Engineer: An aspartate on one of the target's helices sits a single turn from an arginine, putting opposite charges side by side in the binding site. The target is the plasmid maintenance system killer protein from Arcicella, possibly just one domain of it, and the binder is a nanobody.

Target sequence: MIVEFISEELLNLYVGNQKGKPKFQESVLRQYRKVIDLMLSVESIADLRQFKSLNLHALERELVGKFAVRVNMKYRIVFSLIEDEIQIEGILVEDLTDYH

Starting nanobody: QVQLVESGGGLVQAGGSLRLSCAASGSISNVKAMGWYRQAPGKQRELVAAIVGRRITYYADSVKGRFTLSRDNAKNTVYLQMNSLKPEDTAVYYCNVKNNNFYWGQGTQVTVSS

Backbone model:
Amino acid sequence: MIVEFISEELLNLYVGNQKGKPKFQESVLRQYRKVIDLMLSVESIADLRQFKSLNLHALERELVGKFAVRVNMKYRIVFSLIEDEIQIEGILVEDLTDYH
Amino acid sequence: QVQLVESGGGLVQAGGSLRLSCAASGSISNVKAMGWYRQAPGKQRELVAAIVGRRITYYADSVKGRFTLSRDNAKNTVYLQMNSLKPEDTAVYYCNVKNNNFYWGQGTQVTVSS
Repeated sequence: MIVEFISEELLNLYVGNQKGKPKFQESVLRQYRKVIDLMLSVESIADLRQFKSLNLHALERELVGKFAVRVNMKYRIVFSLIEDEIQIEGILVEDLTDYH
Repeated sequence: QVQLVESGGGLVQAGGSLRLSCAASGSISNVKAMGWYRQAPGKQRELVAAIVGRRITYYADSVKGRFTLSRDNAKNTVYLQMNSLKPEDTAVYYCNVKNNNFYWGQGTQVTVSS
């Protein structure tokens, strides 16, 4: 799928160019990058659902229209779905955040 | 083991153009992302432009409309076309390639005189 990032910070976490004080342990970043790589490798959200360990689910209430996937026991990736100009299905990565 | 080599830097007058190239010293498989970063004296390295997967996904606001990132898949080479150069574009420019590993070039100096 196409993967875009809502912020430079989230892209920098993916490419290994973190700035300033570390916000995440390296094990979290390693898993974040693995999940992004998986998103790039699949063709649709339906393919991504096959990976049960990701616990892919739609979010509700103030986050309606967004999705989450698991990074570890504490962290998740929040994202929305997008299409590019040629209508290829894609993901907009919006946050790497804890469960609270 | 594999190194990225930047080329095409140099001295140019404001309003001029340069084209940066980034080539690998060996084969890099399963490339997930490629991009250009820059670091001016006394500043942190900043992201200039990036391709993630098959799409250009980022340009810094300061370079939008002036810089164009492109890729030659046959040569596995990434380019940065820099037009309408300004003195604030003066920096060392680094290319980056990511697969399961991170690869960084040694950098090429770009100097824009007023």

Analyst: Every structure and outcome here reflects a model's prediction rather than a measurement. Numbering runs sequentially along each chain, not by an antibody scheme. Substitutions are always in the nanobody, and each mutant is compared with the baseline, the best design so far.

Engineer: K98 in CDR3 forms a salt bridge with that aspartate, the target's D37, and lies against its Y14 and R33. Should K98S be avoided?

Analyst: Yes, predicted binding drops sharply. The mutant has no reliable pose, so its contacts can't be read. Serine probably lacks both the reach and the charge needed here.

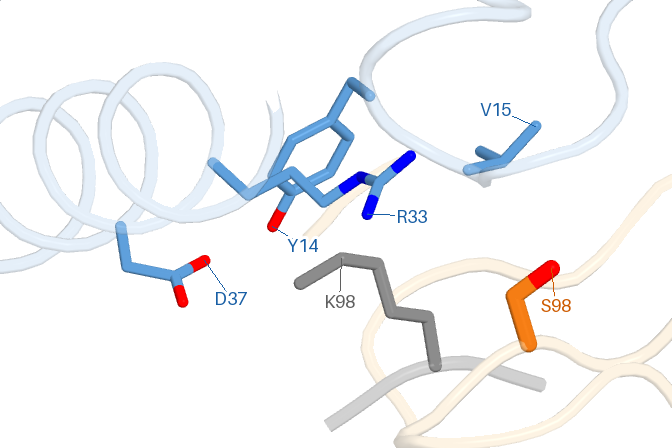
K98S near the target's Y14, V15, R33 and D37, with the old side chain gray, the new one orange and target residues blue. The close-ups each come from a single predicted structure, whose polar contacts are dashed; a bond that most other predictions lack is treated as absent in the text.

Engineer: A33 in CDR1 only grazes the target's Y14 and V15. Can I order A33F without worrying about losing binding?

Analyst: No, binding is predicted to drop. The ring meets the target's V15, but the nanobody's L47, K98 and W104 each lose a contact, suggesting that the bulk displaces the surrounding interface.

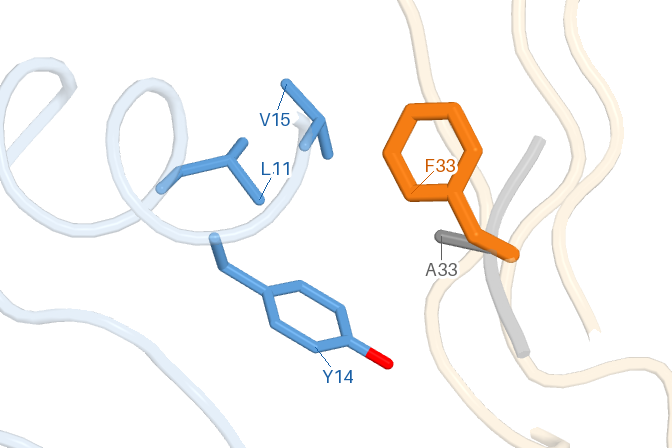
A33F beside the target's L11, Y14 and V15.

Engineer: R55 in CDR2 rests on the target's I2 and forms a salt bridge with its D84. Rate R55G.

Analyst: Beneficial, by prediction, and it joins the baseline. Glycine gives up the bridge and hardly reaches I2. Elsewhere, the nanobody's R45 gains hydrogen bonds to the target's N17 and its I56 meets the target's E4, while its Y37 and Y58 each lose a hydrogen bond. Glycine's flexibility may let the loop settle better.

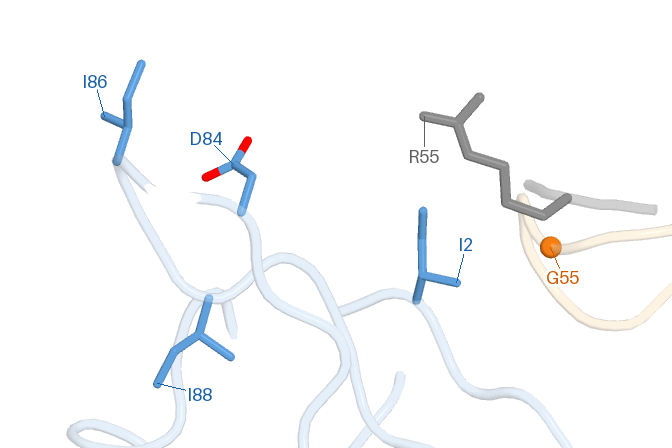
R55G with the target's I2, D84, I86 and I88.

Engineer: K98 still holds the target's D37, Y14 and R33. I'm worried K98Y might wreck binding. Should I be?

Analyst: Yes, binding is predicted to worsen greatly. Tyrosine touches the target's Y14 and V15 but cannot replace the charge pair. The nanobody's K32 picks up a bridge to D37, which apparently doesn't compensate.

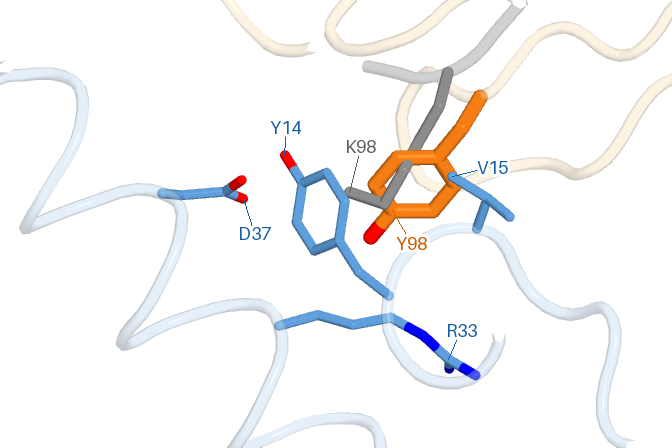
K98Y among the target's Y14, V15, R33 and D37.

Engineer: F102 in CDR3 covers the target's V15, G16 and R33. Should I prioritize F102T?

Analyst: There's no particular reason to, as predicted binding is about unchanged. Threonine keeps just a faint contact with V15, so the ring seems dispensable. The baseline retains F102.

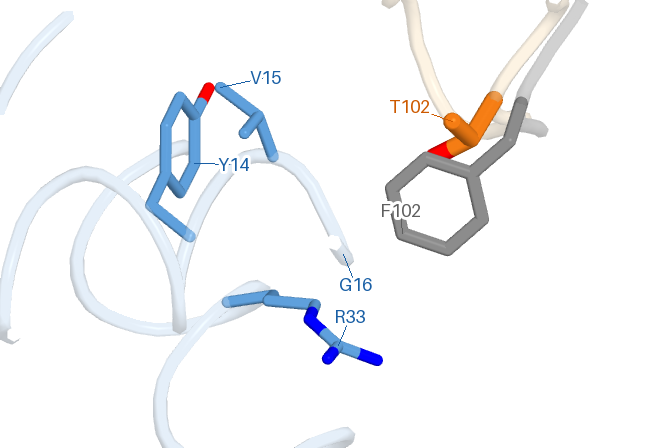
F102T near the target's Y14, V15, G16 and R33.

Engineer: N100 in CDR3 just brushes the target's D37. Classify N100D as affinity-enhancing, affinity-reducing or neutral.

Analyst: Neutral in the model, so it isn't kept. It puts a negative charge near D37, but the contact may be too peripheral for repulsion to matter.

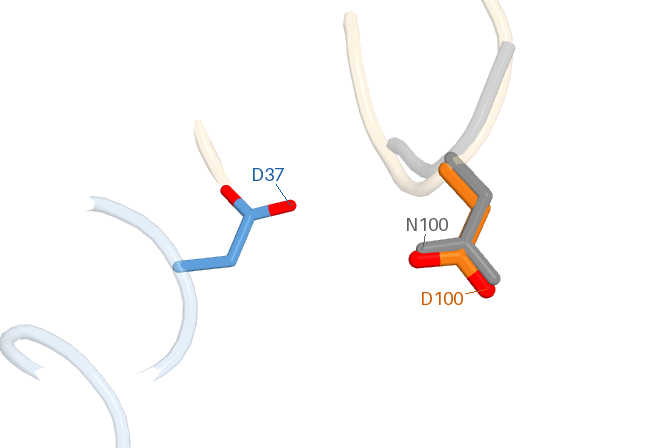
N100D near the target's D37.

Engineer: Back to K98, with its bridge to the target's D37 and its contacts with Y14 and R33. Should K98R be avoided?

Analyst: Yes, predicted binding falls, though less than with serine or tyrosine. Arginine preserves those contacts and adds a hydrogen bond to the backbone of Y14. It also brings its charge close to the target's R33, so lysine's smaller tip may reach D37 with less repulsion.

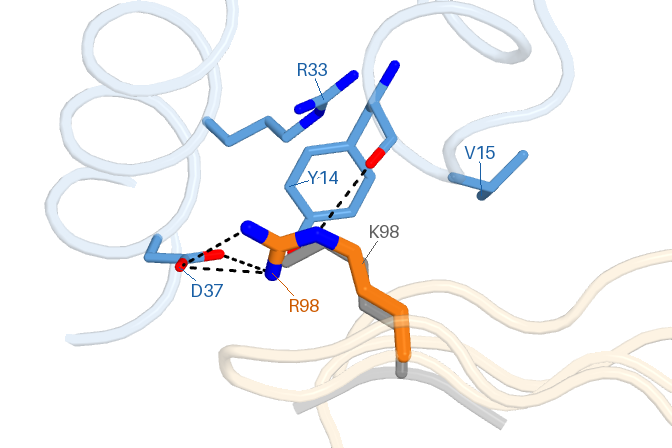
K98R among the target's Y14, V15, R33 and D37.

Engineer: Can I order K98H, replacing that same bridging lysine, without losing binding?

Analyst: No, a large drop is predicted. Histidine retains only the contact with the target's Y14. It is shorter and mostly uncharged at neutral pH, which probably explains the missing bridge.

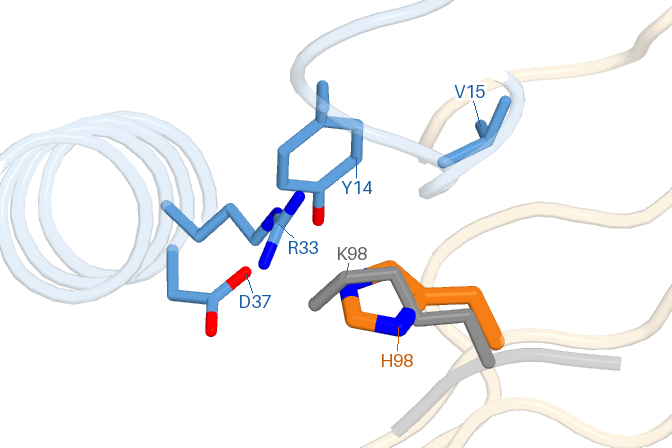
K98H with the target's Y14, V15, R33 and D37.

Engineer: Y58 in CDR2 now hydrogen-bonds to the backbone of the target's F5 and leans on its L11. How does Y58H rate?

Analyst: Neutral, by prediction, so tyrosine stays. Histidine keeps the L11 contact and hydrogen-bonds to the target's E4 instead, as does the backbone of the nanobody's I56. It looks like an even exchange of polar contacts.

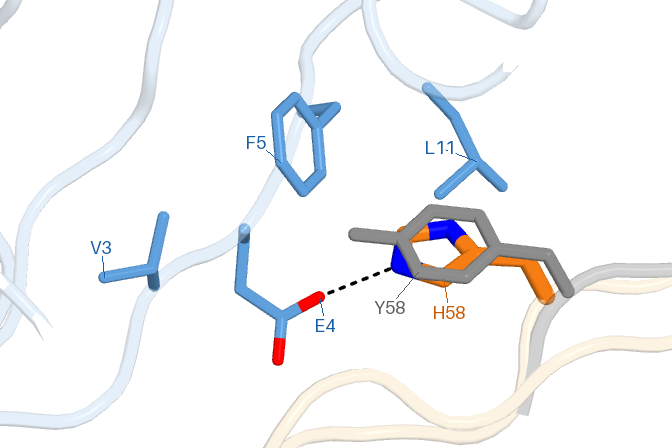
Y58H beside the target's V3, E4, F5 and L11.

Engineer: A33 has only that light contact with the target's Y14 and V15. Should I worry about A33V?

Analyst: Yes, binding is predicted to worsen. Valine presses against both residues, and the nanobody's Y37 regains a hydrogen bond to the target's N12, so the contacts don't explain the loss. Since phenylalanine also does worse, space may be tight.

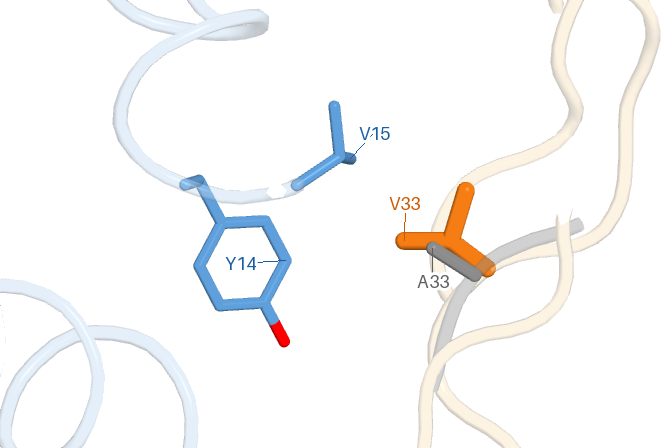
A33V beside the target's Y14 and V15.

Engineer: Y58 still engages the target's F5 backbone and L11. Should I prioritize Y58M?

Analyst: Yes, predicted binding rises, and the baseline takes it on. Methionine lies along the target's F5, S7, E8 and L11. The nanobody's A50 and V52 also reach L11, and its K32 bridges to the target's D37, although its K98 loses contact with the target's R33. A flexible, nonpolar chain seems to fit this patch better than either ring.

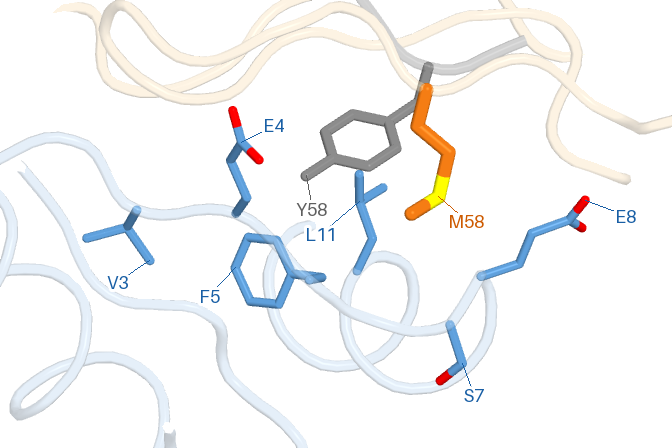
Y58M with the target's E4, F5, S7, E8 and L11.

Engineer: G53 in CDR2 scarcely reaches the target's L40. How would you classify G53M?

Analyst: Affinity-reducing in the model. Methionine and the nanobody's K32 both meet L40, but its A50 and V52 come away from the target's L11, which its L47 now touches. The added side chain may shift CDR2 out of place.

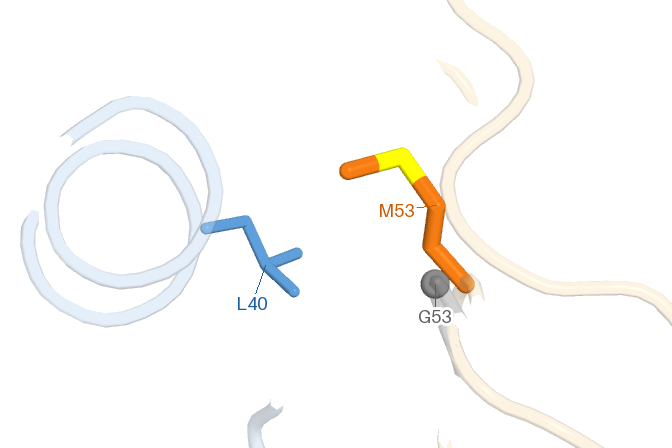
G53M near the target's L40.

Engineer: Y59 in CDR2 only skims the target's E8. Should Y59F be avoided?

Analyst: Not necessarily; it's predicted to be neutral and isn't kept. Phenylalanine is just as marginal to E8, so the hydroxyl probably contributes little.

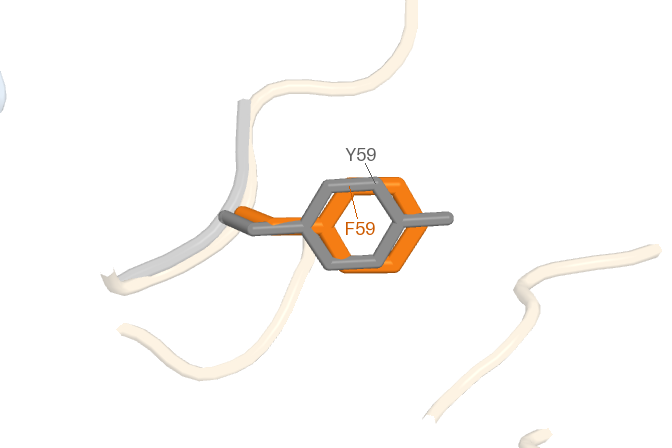
Y59F, with no target residue close enough to be drawn.

Engineer: F102 still spans the target's V15, G16 and R33. Can I order F102K without losing binding?

Analyst: No, predicted binding falls steeply, and no trustworthy pose emerges. Threonine is tolerated, so losing the ring is unlikely to be the whole cause. A positive charge beside the target's R33 and nonpolar V15 is the likelier problem.

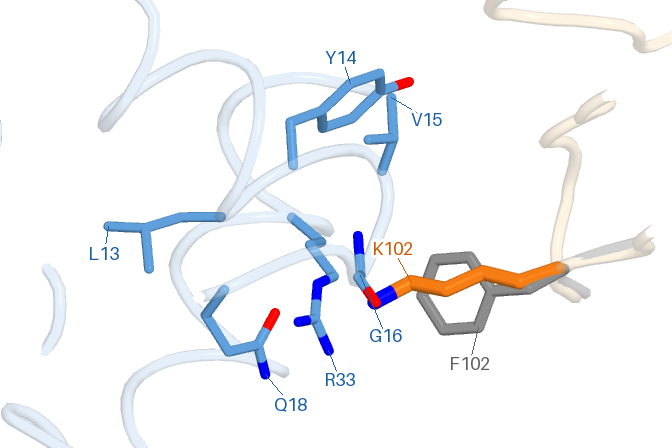
F102K laid onto the earlier design's pose, near the target's Y14, V15, G16 and R33.

Engineer: G53 remains at the fringe of the target's L40. Rate G53I.

Analyst: Harmful, by prediction. Isoleucine hardly reaches L40, though the nanobody's R54 gains a hydrogen bond to that residue's backbone. As with methionine, the nanobody's A50 and V52 leave the target's L11, which suggests that the loop needs glycine's small size or backbone freedom.

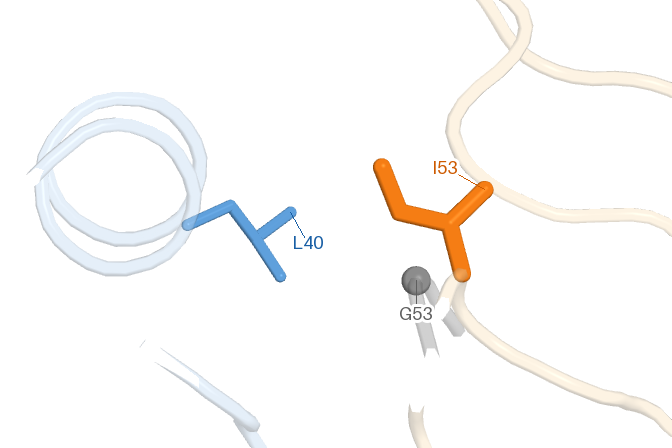
G53I near the target's L40.

Engineer: I56 in CDR2 rests against the target's E4 and hydrogen-bonds to it through the backbone. Might I56P wreck binding?

Analyst: No, it is predicted to enhance it, and it enters the baseline. Proline still touches E4, but the hydrogen bond goes, as does the contact between the nanobody's V52 and the target's L11. The contacts don't explain the gain; proline may hold the loop in a suitable shape.

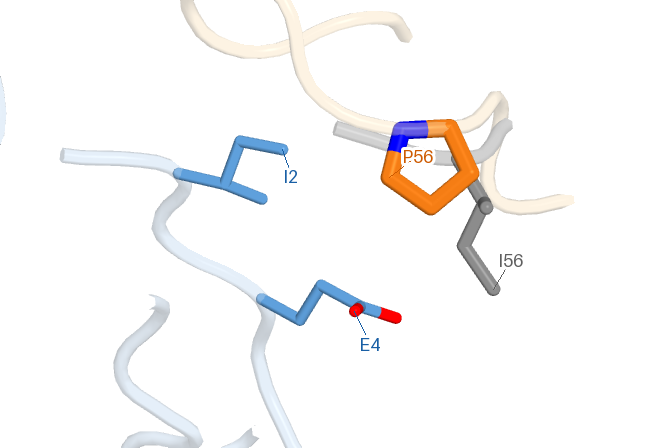
I56P beside the target's I2 and E4.

Engineer: N96 in CDR3 lightly touches the target's V15. Should I prioritize N96M?

Analyst: Not particularly, since predicted binding holds level, and asparagine stays. Methionine makes fuller contact with V15, and the nanobody's Y37 and V52 reconnect with the target's N12 and L11, respectively. Those additions seem to matter little.

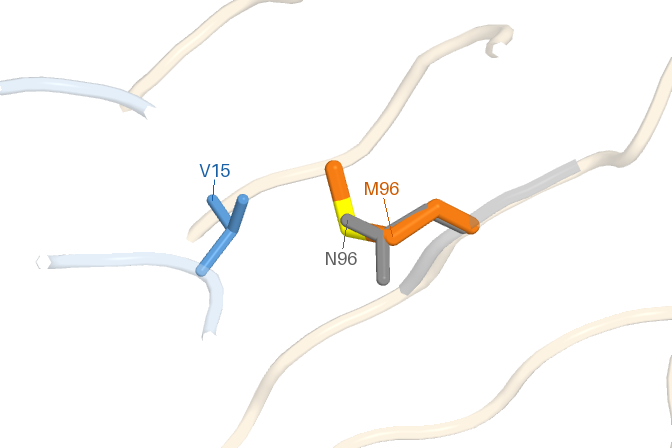
N96M beside the target's V15.

Engineer: N100 still only brushes the target's D37. Classify N100D on this newer baseline.

Analyst: Neutral again in the model, and not kept. The like charges sit close and the nanobody's V52 regains the target's L11, with no clear net effect.

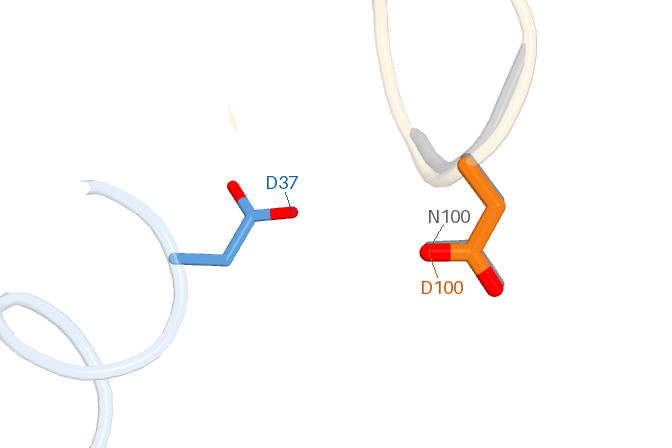
N100D on the newer baseline, near the target's D37.

Engineer: Which design comes out best, and what does this target want?

Analyst: The one carrying R55G, I56P and Y58M. It has a confidently modelled interface and is predicted to bind far better than the start.

Final nanobody: QVQLVESGGGLVQAGGSLRLSCAASGSISNVKAMGWYRQAPGKQRELVAAIVGRGPTMYADSVKGRFTLSRDNAKNTVYLQMNSLKPEDTAVYYCNVKNNNFYWGQGTQVTVSS

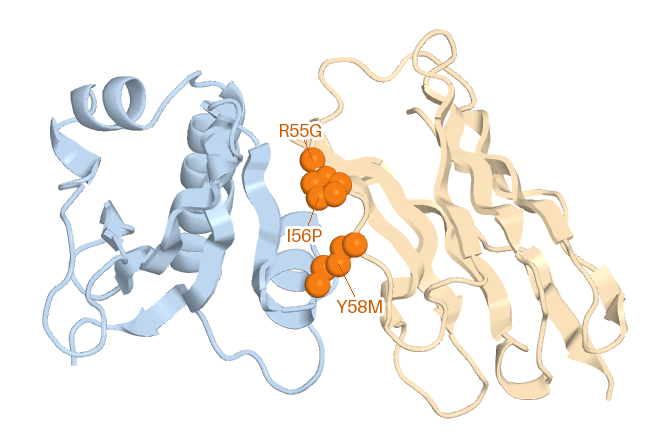
The final complex, with the target pale blue, the nanobody pale orange and side chains that differ from the start as orange spheres.

Analyst: The predictions favor lysine at nanobody position 98, pairing with the target's D37 and lying along its Y14 and R33. Every replacement tried does worse, especially those that lose the bridge. In CDR2 they favor glycine at 55, proline at 56 against the target's E4, and flexible, nonpolar methionine at 58 beside its L11.

The nanobody's unchanged K32 also pairs with the target's D37, its V52 meets the target's F5, Y14 and L40, and its framework residues Y37, R45 and W104 gather around the target's N17. Nanobody positions 59, 96 and 100 tolerate the substitutions tried, and 102 accepts phenylalanine or threonine. The predictions argue against added bulk at nanobody positions 33 and 53, and against a positive charge at 102, next to the target's R33.